Researcher: A target tyrosine sits at the heart of this site, surrounded by the binder's side chains. The target is a Suppressor of fused domain protein from Actinomycetes: MADFPPCDDVCGALEEHVRRFFGGRELEAFTWSAGPVLDQNPHFRVLRVRPKTRGGVWTYLSIGGWAATEGENHGLEFVLCTESADPRAVELLAMTAHYHRGGKLGLGHTVPIGEPWLPGSACDHLLVSLPYPFGPDLQTCHVGDRHVDFLWLLPITEAERAFKVASGLEALESRFDQVGLRYWQPGRPSAVRSDGRPEARSKDRM

The starting binder is a nanobody, numbered sequentially along its chain: DVQLQESGGGLVQAGGSLRLSCAASGSLSSFKRKGWWRQAPGKEREFVARIDKDGKITLADSVKGRFTISIDSAENTLALQMNRLKPEDTAVYYCFAAGSSLYWGQGTQVTVSS

Modelled complex:
Amino acid sequence: MADFPPCDDVCGALEEHVRRFFGGRELEAFTWSAGPVLDQNPHFRVLRVRPKTRGGVWTYLSIGGWAATEGENHGLEFVLCTESADPRAVELLAMTAHYHRGGKLGLGHTVPIGEPWLPGSACDHLLVSLPYPFGPDLQTCHVGDRHVDFLWLLPITEAERAFKVASGLEALESRFDQVGLRYWQPGRPSAVRSDGRPEARSKDRM
Amino acid sequence: DVQLQESGGGLVQAGGSLRLSCAASGSLSSFKRKGWWRQAPGKEREFVARIDKDGKITLADSVKGRFTISIDSAENTLALQMNRLKPEDTAVYYCFAAGSSLYWGQGTQVTVSS
Repeated sequence: MADFPPCDDVCGALEEHVRRFFGGRELEAFTWSAGPVLDQNPHFRVLRVRPKTRGGVWTYLSIGGWAATEGENHGLEFVLCTESADPRAVELLAMTAHYHRGGKLGLGHTVPIGEPWLPGSACDHLLVSLPYPFGPDLQTCHVGDRHVDFLWLLPITEAERAFKVASGLEALESRFDQVGLRYWQPGRPSAVRSDGRPEARSKDRM
Repeated sequence: DVQLQESGGGLVQAGGSLRLSCAASGSLSSFKRKGWWRQAPGKEREFVARIDKDGKITLADSVKGRFTISIDSAENTLALQMNRLKPEDTAVYYCFAAGSSLYWGQGTQVTVSS
């Protein structure tokens, strides 16, 4: 039998960390009985956090994405927010964890979804971002000598992805911050225009 | 790691001003982004102001024209000047610095009475 990392201990510590951060909130765990998500990490699951108030933001967190880099001291988990409870968010976190296993995601990377992240949305990519909305206490969990960071998955449009490629992550995030992006809303407008936004690409040709 | 400490919060009447300050234990100039977020009771944390490594400033539309962000590299401090304060500005204000990781202060309370 090949050495199996102590995944249960790490996943357990991560879940405890999340539950501590969201103390007083209702959490539900989503697990798999079969499928490719379990091939690398049989303890993979998603936690869903109910908003504190009616009409608030739902938060979904992966537990088990860290295993993609289990031979290193550093691992990643992912956080996704929605306007309403939707099992699609659970699927998106599993998809992202699988993508991370193959491609090793990091800050500023994008994950193509191939369709809108939720019905009616123009957002068809996920941007890996620092977890600004959550403050310091969620971001990093220490498990022994291992650091596990929770990074924020931000649904973005193709126009926003293209703008990031042309103008950089900081430029895109400045647009998001300036407008107070409602990142949990599937129907949100794009923060960038699709027409002459390649004006940064025009400057790149100078 | 950097340690951040906010000061200057307090109670002020609508239309008044406050200046928040953020002292850092390490060089703020080395971080790509530093600034302020705030959190009102029962609301999600929201962006207020940022200054980037190249000196570019970004302000949330809700505070543009009223708030000014600055950095004093010699004193290694970040400041937020808040003018024409409104009750809607009531929140805990958090200083942050970001690069490959995100660092926060503990927050300072600003309360604007009507």

Modeller: That tyrosine is Y132, in a helical segment, and the site also includes the target's acidic E170, E173 and D177. All structures and mutation effects here come from computer predictions rather than measurements.

Researcher: The binder's D52, in CDR2, lies near the target's like-charged E170, while L102, in CDR3, rests on the target's L130, P131 and Y132. What is the predicted effect of D52→S with L102→I?

Modeller: Negative, and strongly so. No reliable complex emerges. Isoleucine branches closer to the backbone than leucine and may fit that surface poorly, but this variant cannot separate the mutations.

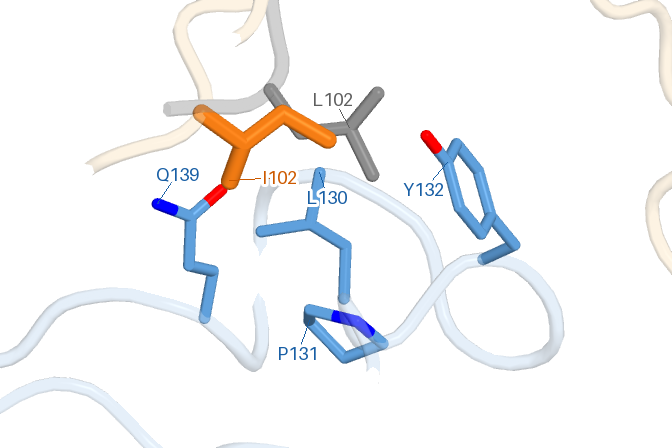
L102→I beside L130, P131, Y132 and Q139, with the old side chain gray, the new one orange and target residues blue. These views use one predicted model apiece and draw its polar contacts as dashes; a bond that most other predictions lack is treated as absent in the text.

Researcher: Does D52→S alone, removing that charge near E170, impair predicted binding?

Modeller: No, it is left intact. Serine hydrogen bonds to the target's E170 without a clear gain, so the starting design stays. That points to L102→I, alone or in combination, as the earlier problem.

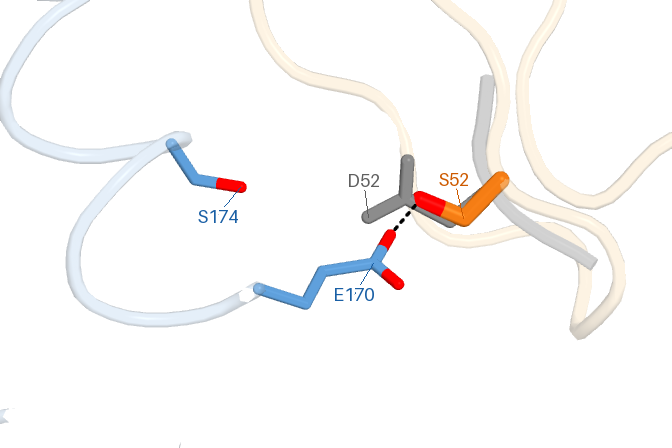
D52→S near the target's E170 and S174.

Researcher: In CDR3, F96 lies against the target's Y132 and S100 grazes its L130. Which is predicted to bind more tightly, the F96→M, S100→T variant or the current lead?

Modeller: The current lead. Methionine still meets Y132 and threonine only brushes the target's L107 and L130, while the binder's R45 loses the target's P133 and its T58 loses S174. An aromatic ring may seat Y132 better, though either mutation could be responsible.

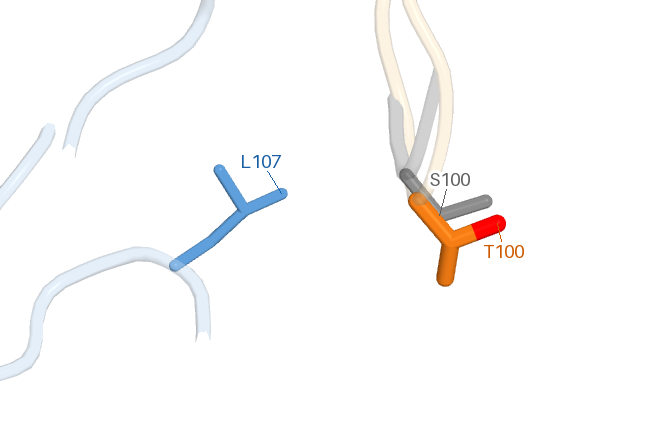
S100→T near the target's L107.

Researcher: R50, in CDR2, hydrogen bonds to the target's S174 and forms a salt bridge with its D177. Assume R50→D comes in with L102→Y, at the leucine on L130 through Y132. Is binding predicted to drop?

Modeller: Yes, sharply, with no dependable binding arrangement. Aspartate could repel D177, and tyrosine could be too bulky for the leucine's place.

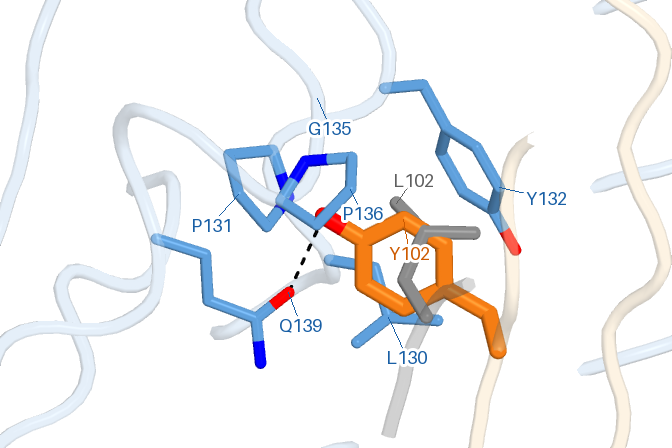
L102→Y among the target's L130, P131, Y132, G135, P136 and Q139.

Researcher: R33, in CDR1, hydrogen bonds to the target's Y132 and pairs with its E173. What is the predicted effect of R33→K together with R50→M, at the arginine on S174 and D177?

Modeller: Positive, and this variant becomes the current lead. K33 keeps the bond to Y132 and forms salt bridges with both E173 and D177, while M50 only skims S174. The binder's K32 gains a salt bridge to E170, and its T58 loses a hydrogen bond to S174. Lysine seems to take over D177 from the departed R50, so the mutations may cooperate.

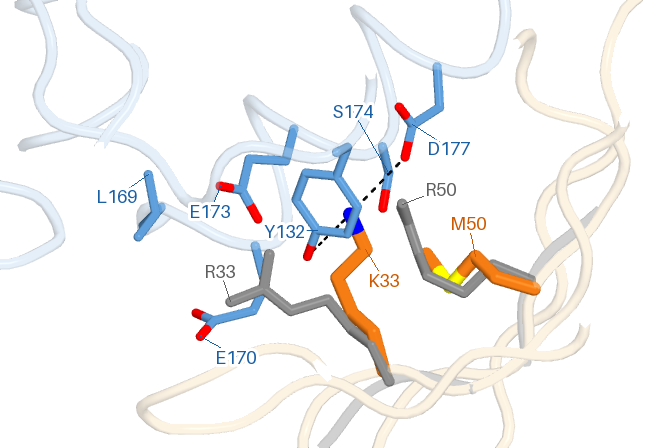
R33→K and R50→M near the target's Y132, E170, E173, S174 and D177.

Researcher: With K33 now holding Y132, E173 and D177, does K33→H impair predicted binding?

Modeller: Yes, severely, and no credible complex forms. Histidine is shorter and mostly uncharged, so it probably cannot span those acidic side chains or offset their charge.

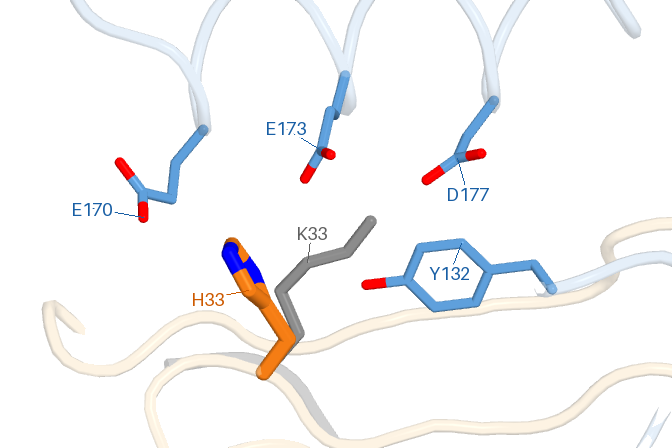
K33→H laid onto the earlier design's pose, with the target's Y132, E170, E173 and D177.

Researcher: Take K33→Q at that same lysine, plus L102→N. Besides covering L130 through Y132, L102 now makes a backbone hydrogen bond to the target's Q139. Is the variant or the current lead expected to bind more tightly?

Modeller: The current lead, by far. The variant has no trustworthy placement. Glutamine cannot form salt bridges, and asparagine puts a polar group on a largely nonpolar patch, so either could explain it.

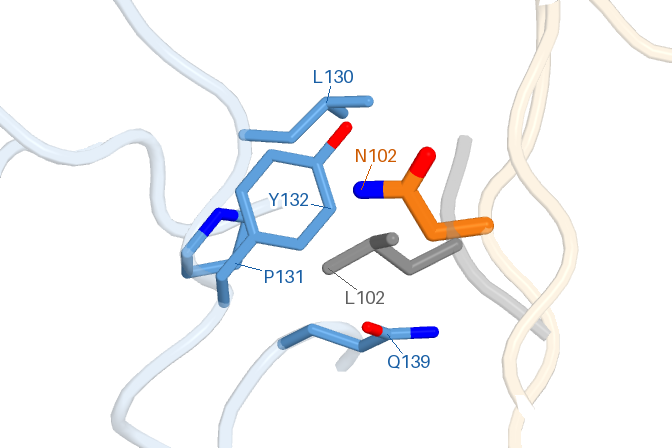
L102→N laid onto the earlier design's pose, with the target's L130, P131, Y132 and Q139.

Researcher: A98, in CDR3, tucks against the target's Y132. Assuming A98→Y, is binding predicted to drop?

Modeller: Yes, steeply. The new ring lies on the target's L107 and L130 instead. The binder's L102 gains packing on Q139, but K32 loses its salt bridge to E170 and K33 its bridge to D177. The bulk probably shifts the binder out of position.

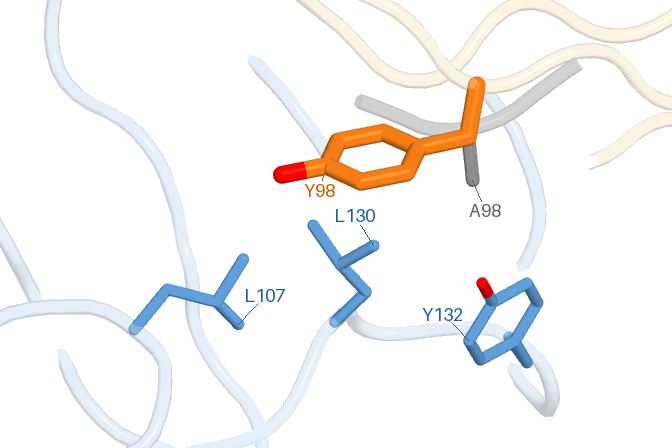
A98→Y with the target's L107, L130 and Y132.

Researcher: T58, in CDR2, leans on the target's Q178. What is the predicted effect of T58→Y with K33→Y, at the lysine bridging E173 and D177?

Modeller: Very negative, with no convincing complex. Losing the positive charge would fit the other uncharged replacements at position 33, so this says little about T58→Y itself.

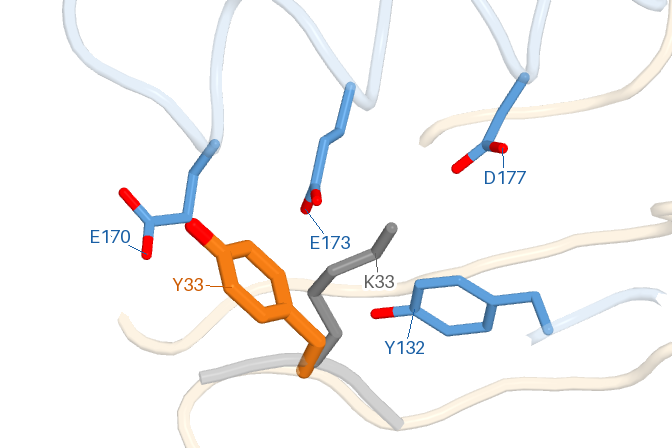
K33→Y laid onto the earlier design's pose, with the target's Y132, E170, E173 and D177.

Researcher: A98 and L102 both touch the target's Y132, and L102 also meets L130, P131 and Q139. Does A98→S with L102→M impair predicted binding?

Modeller: Yes, heavily. Serine hydrogen bonds to Y132, and methionine covers the leucine's patch and packs against Q139, though without the backbone hydrogen bond. These contacts look reasonable and do not explain so large a loss.

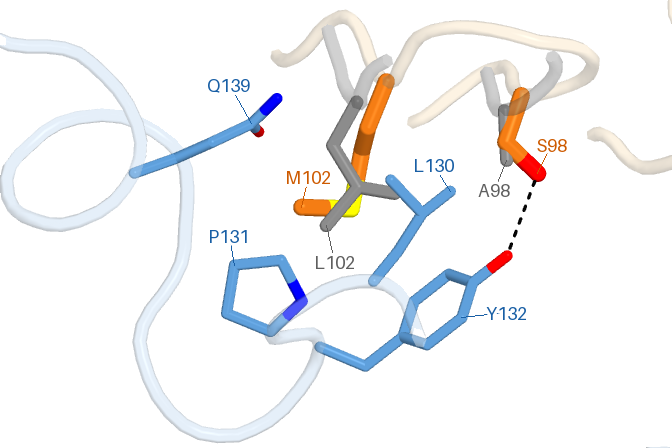
L102→M and A98→S beside the target's L130, P131, Y132 and Q139.

Researcher: S101, in CDR3, makes only glancing contact with the target's L130. Which is predicted to bind more tightly, the S101→R variant or the current lead?

Modeller: The S101→R variant, which takes over as the current lead. Arginine hydrogen bonds to T140 on a target strand and forms a salt bridge with the target's D149. Its length probably reaches polar partners that serine cannot.

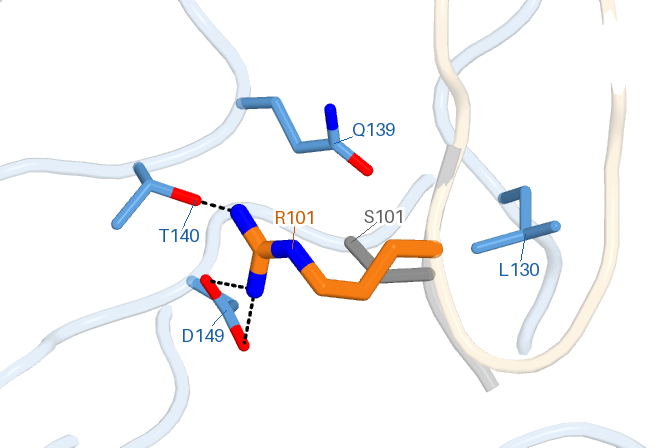
S101→R with the target's L130, Q139, T140 and D149.

Researcher: D52 now has no consistent target contact, and F96 still lies against the target's Y132. Assume D52→S and F96→Y. Is binding predicted to drop?

Modeller: No, it is predicted to rise, and both mutations carry forward. Y96 keeps a ring against Y132, and S52 just brushes the target's E170. The earlier neutrality of D52→S hints that tyrosine contributes, but that was a different background, and the contacts show no clear cause.

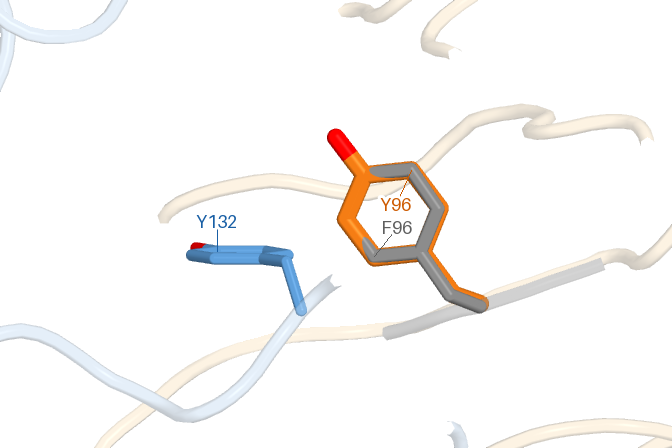
F96→Y beside the target's Y132.

Researcher: In this lead, K32 of CDR1 only grazes the target's E170, and L59 of CDR2 its Q178. What is the predicted effect of K32→E with L59→V?

Modeller: Neutral, so the current lead stays. Glutamate brings a like charge close to E170, and valine remains marginal at Q178. Both positions seem peripheral, which may be why even a charge reversal is tolerated.

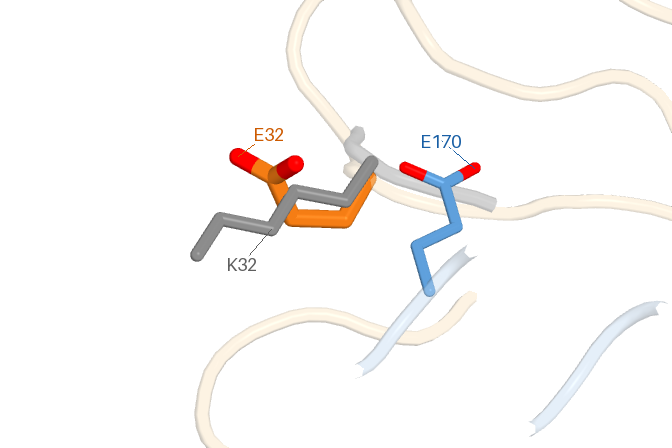
K32→E near the target's E170.

Researcher: M50 lightly touches the target's E170 and S174. Does M50→Y, again with L59→V beside Q178, impair predicted binding?

Modeller: No, it is essentially unchanged, and neither mutation is kept. Tyrosine packs against E170 and hydrogen bonds to it, while valine still grazes Q178. The new bond may only repay the cost of displacing water from the glutamate.

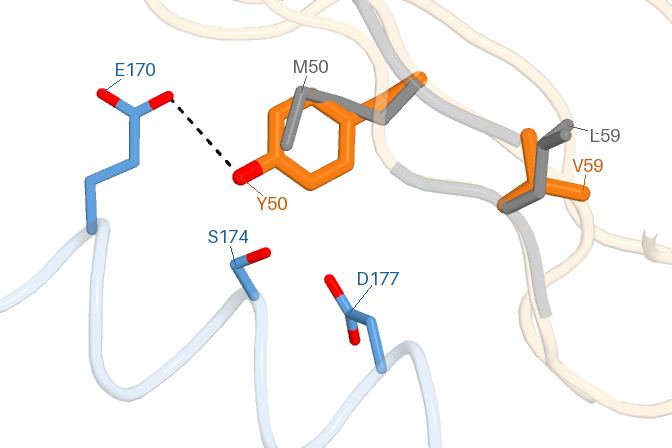
M50→Y and L59→V with the target's E170, S174 and D177.

Researcher: S52 brushes the target's E170, and G99, in CDR3, its L107 and L130. Is the S52→Q, G99→L variant or the current lead expected to bind more tightly?

Modeller: Neither, as they look equivalent, so the current lead stays. Glutamine hydrogen bonds to the target's S174, leucine hardly engages L107 or L130, and the binder's A98 slips off Y132. Small gains and losses may cancel.

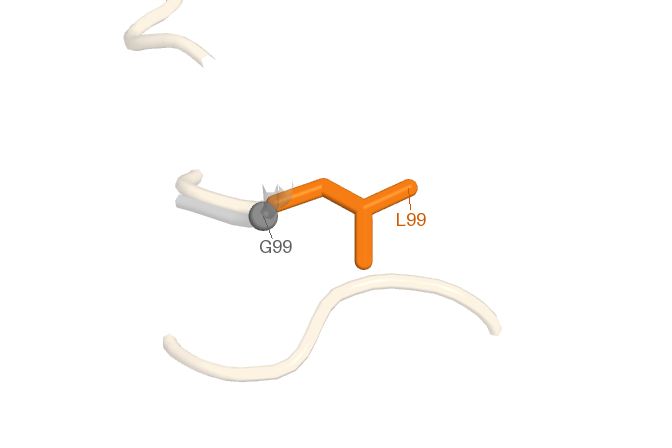
G99→L, with no target residue close enough to be drawn.

Researcher: Which design is best overall?

Modeller: The one carrying R33→K, R50→M, D52→S, F96→Y and S101→R, predicted to bind far better than the start: DVQLQESGGGLVQAGGSLRLSCAASGSLSSFKKKGWWRQAPGKEREFVAMISKDGKITLADSVKGRFTISIDSAENTLALQMNRLKPEDTAVYYCYAAGSRLYWGQGTQVTVSS

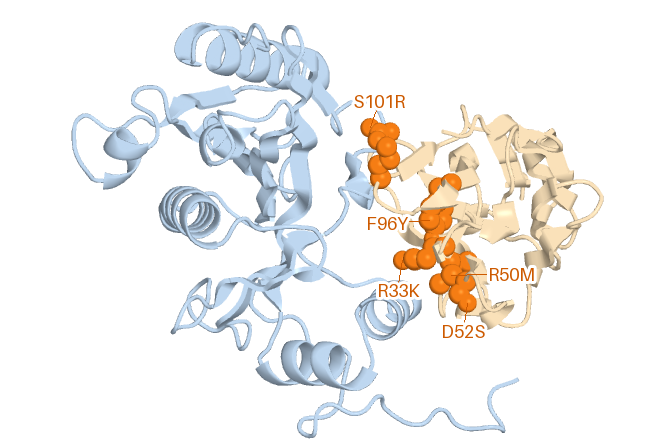
The whole final complex, with the target pale blue, the binder pale orange and side chains that differ from the start as orange spheres.

Researcher: What does this target want from a binder?

Modeller: The predictions favor enclosing the target's Y132 with the binder's W37, W104, an aromatic residue at 96, a small alanine at 98 and leucine at 102. They favor lysine at 33, linking Y132 to the acidic E173 and D177, and arginine at 101 reaching T140, although its salt bridge to D149 is absent from the final model. Around these, the binder's E44, R45 and F47 meet the target's V57, P133 and D177 respectively, while its T58, D61 and K64 meet Q178.

Binder positions 32, 52, 59 and 99 look permissive, and 50 accepts methionine or tyrosine, but extra hydrogen bonds to E170 or S174 bring no evident gain. The predictions argue against an uncharged residue at 33 or bulk at 98. Replacing L102 also looks risky, since every such variant fares much worse, though each carries a second mutation.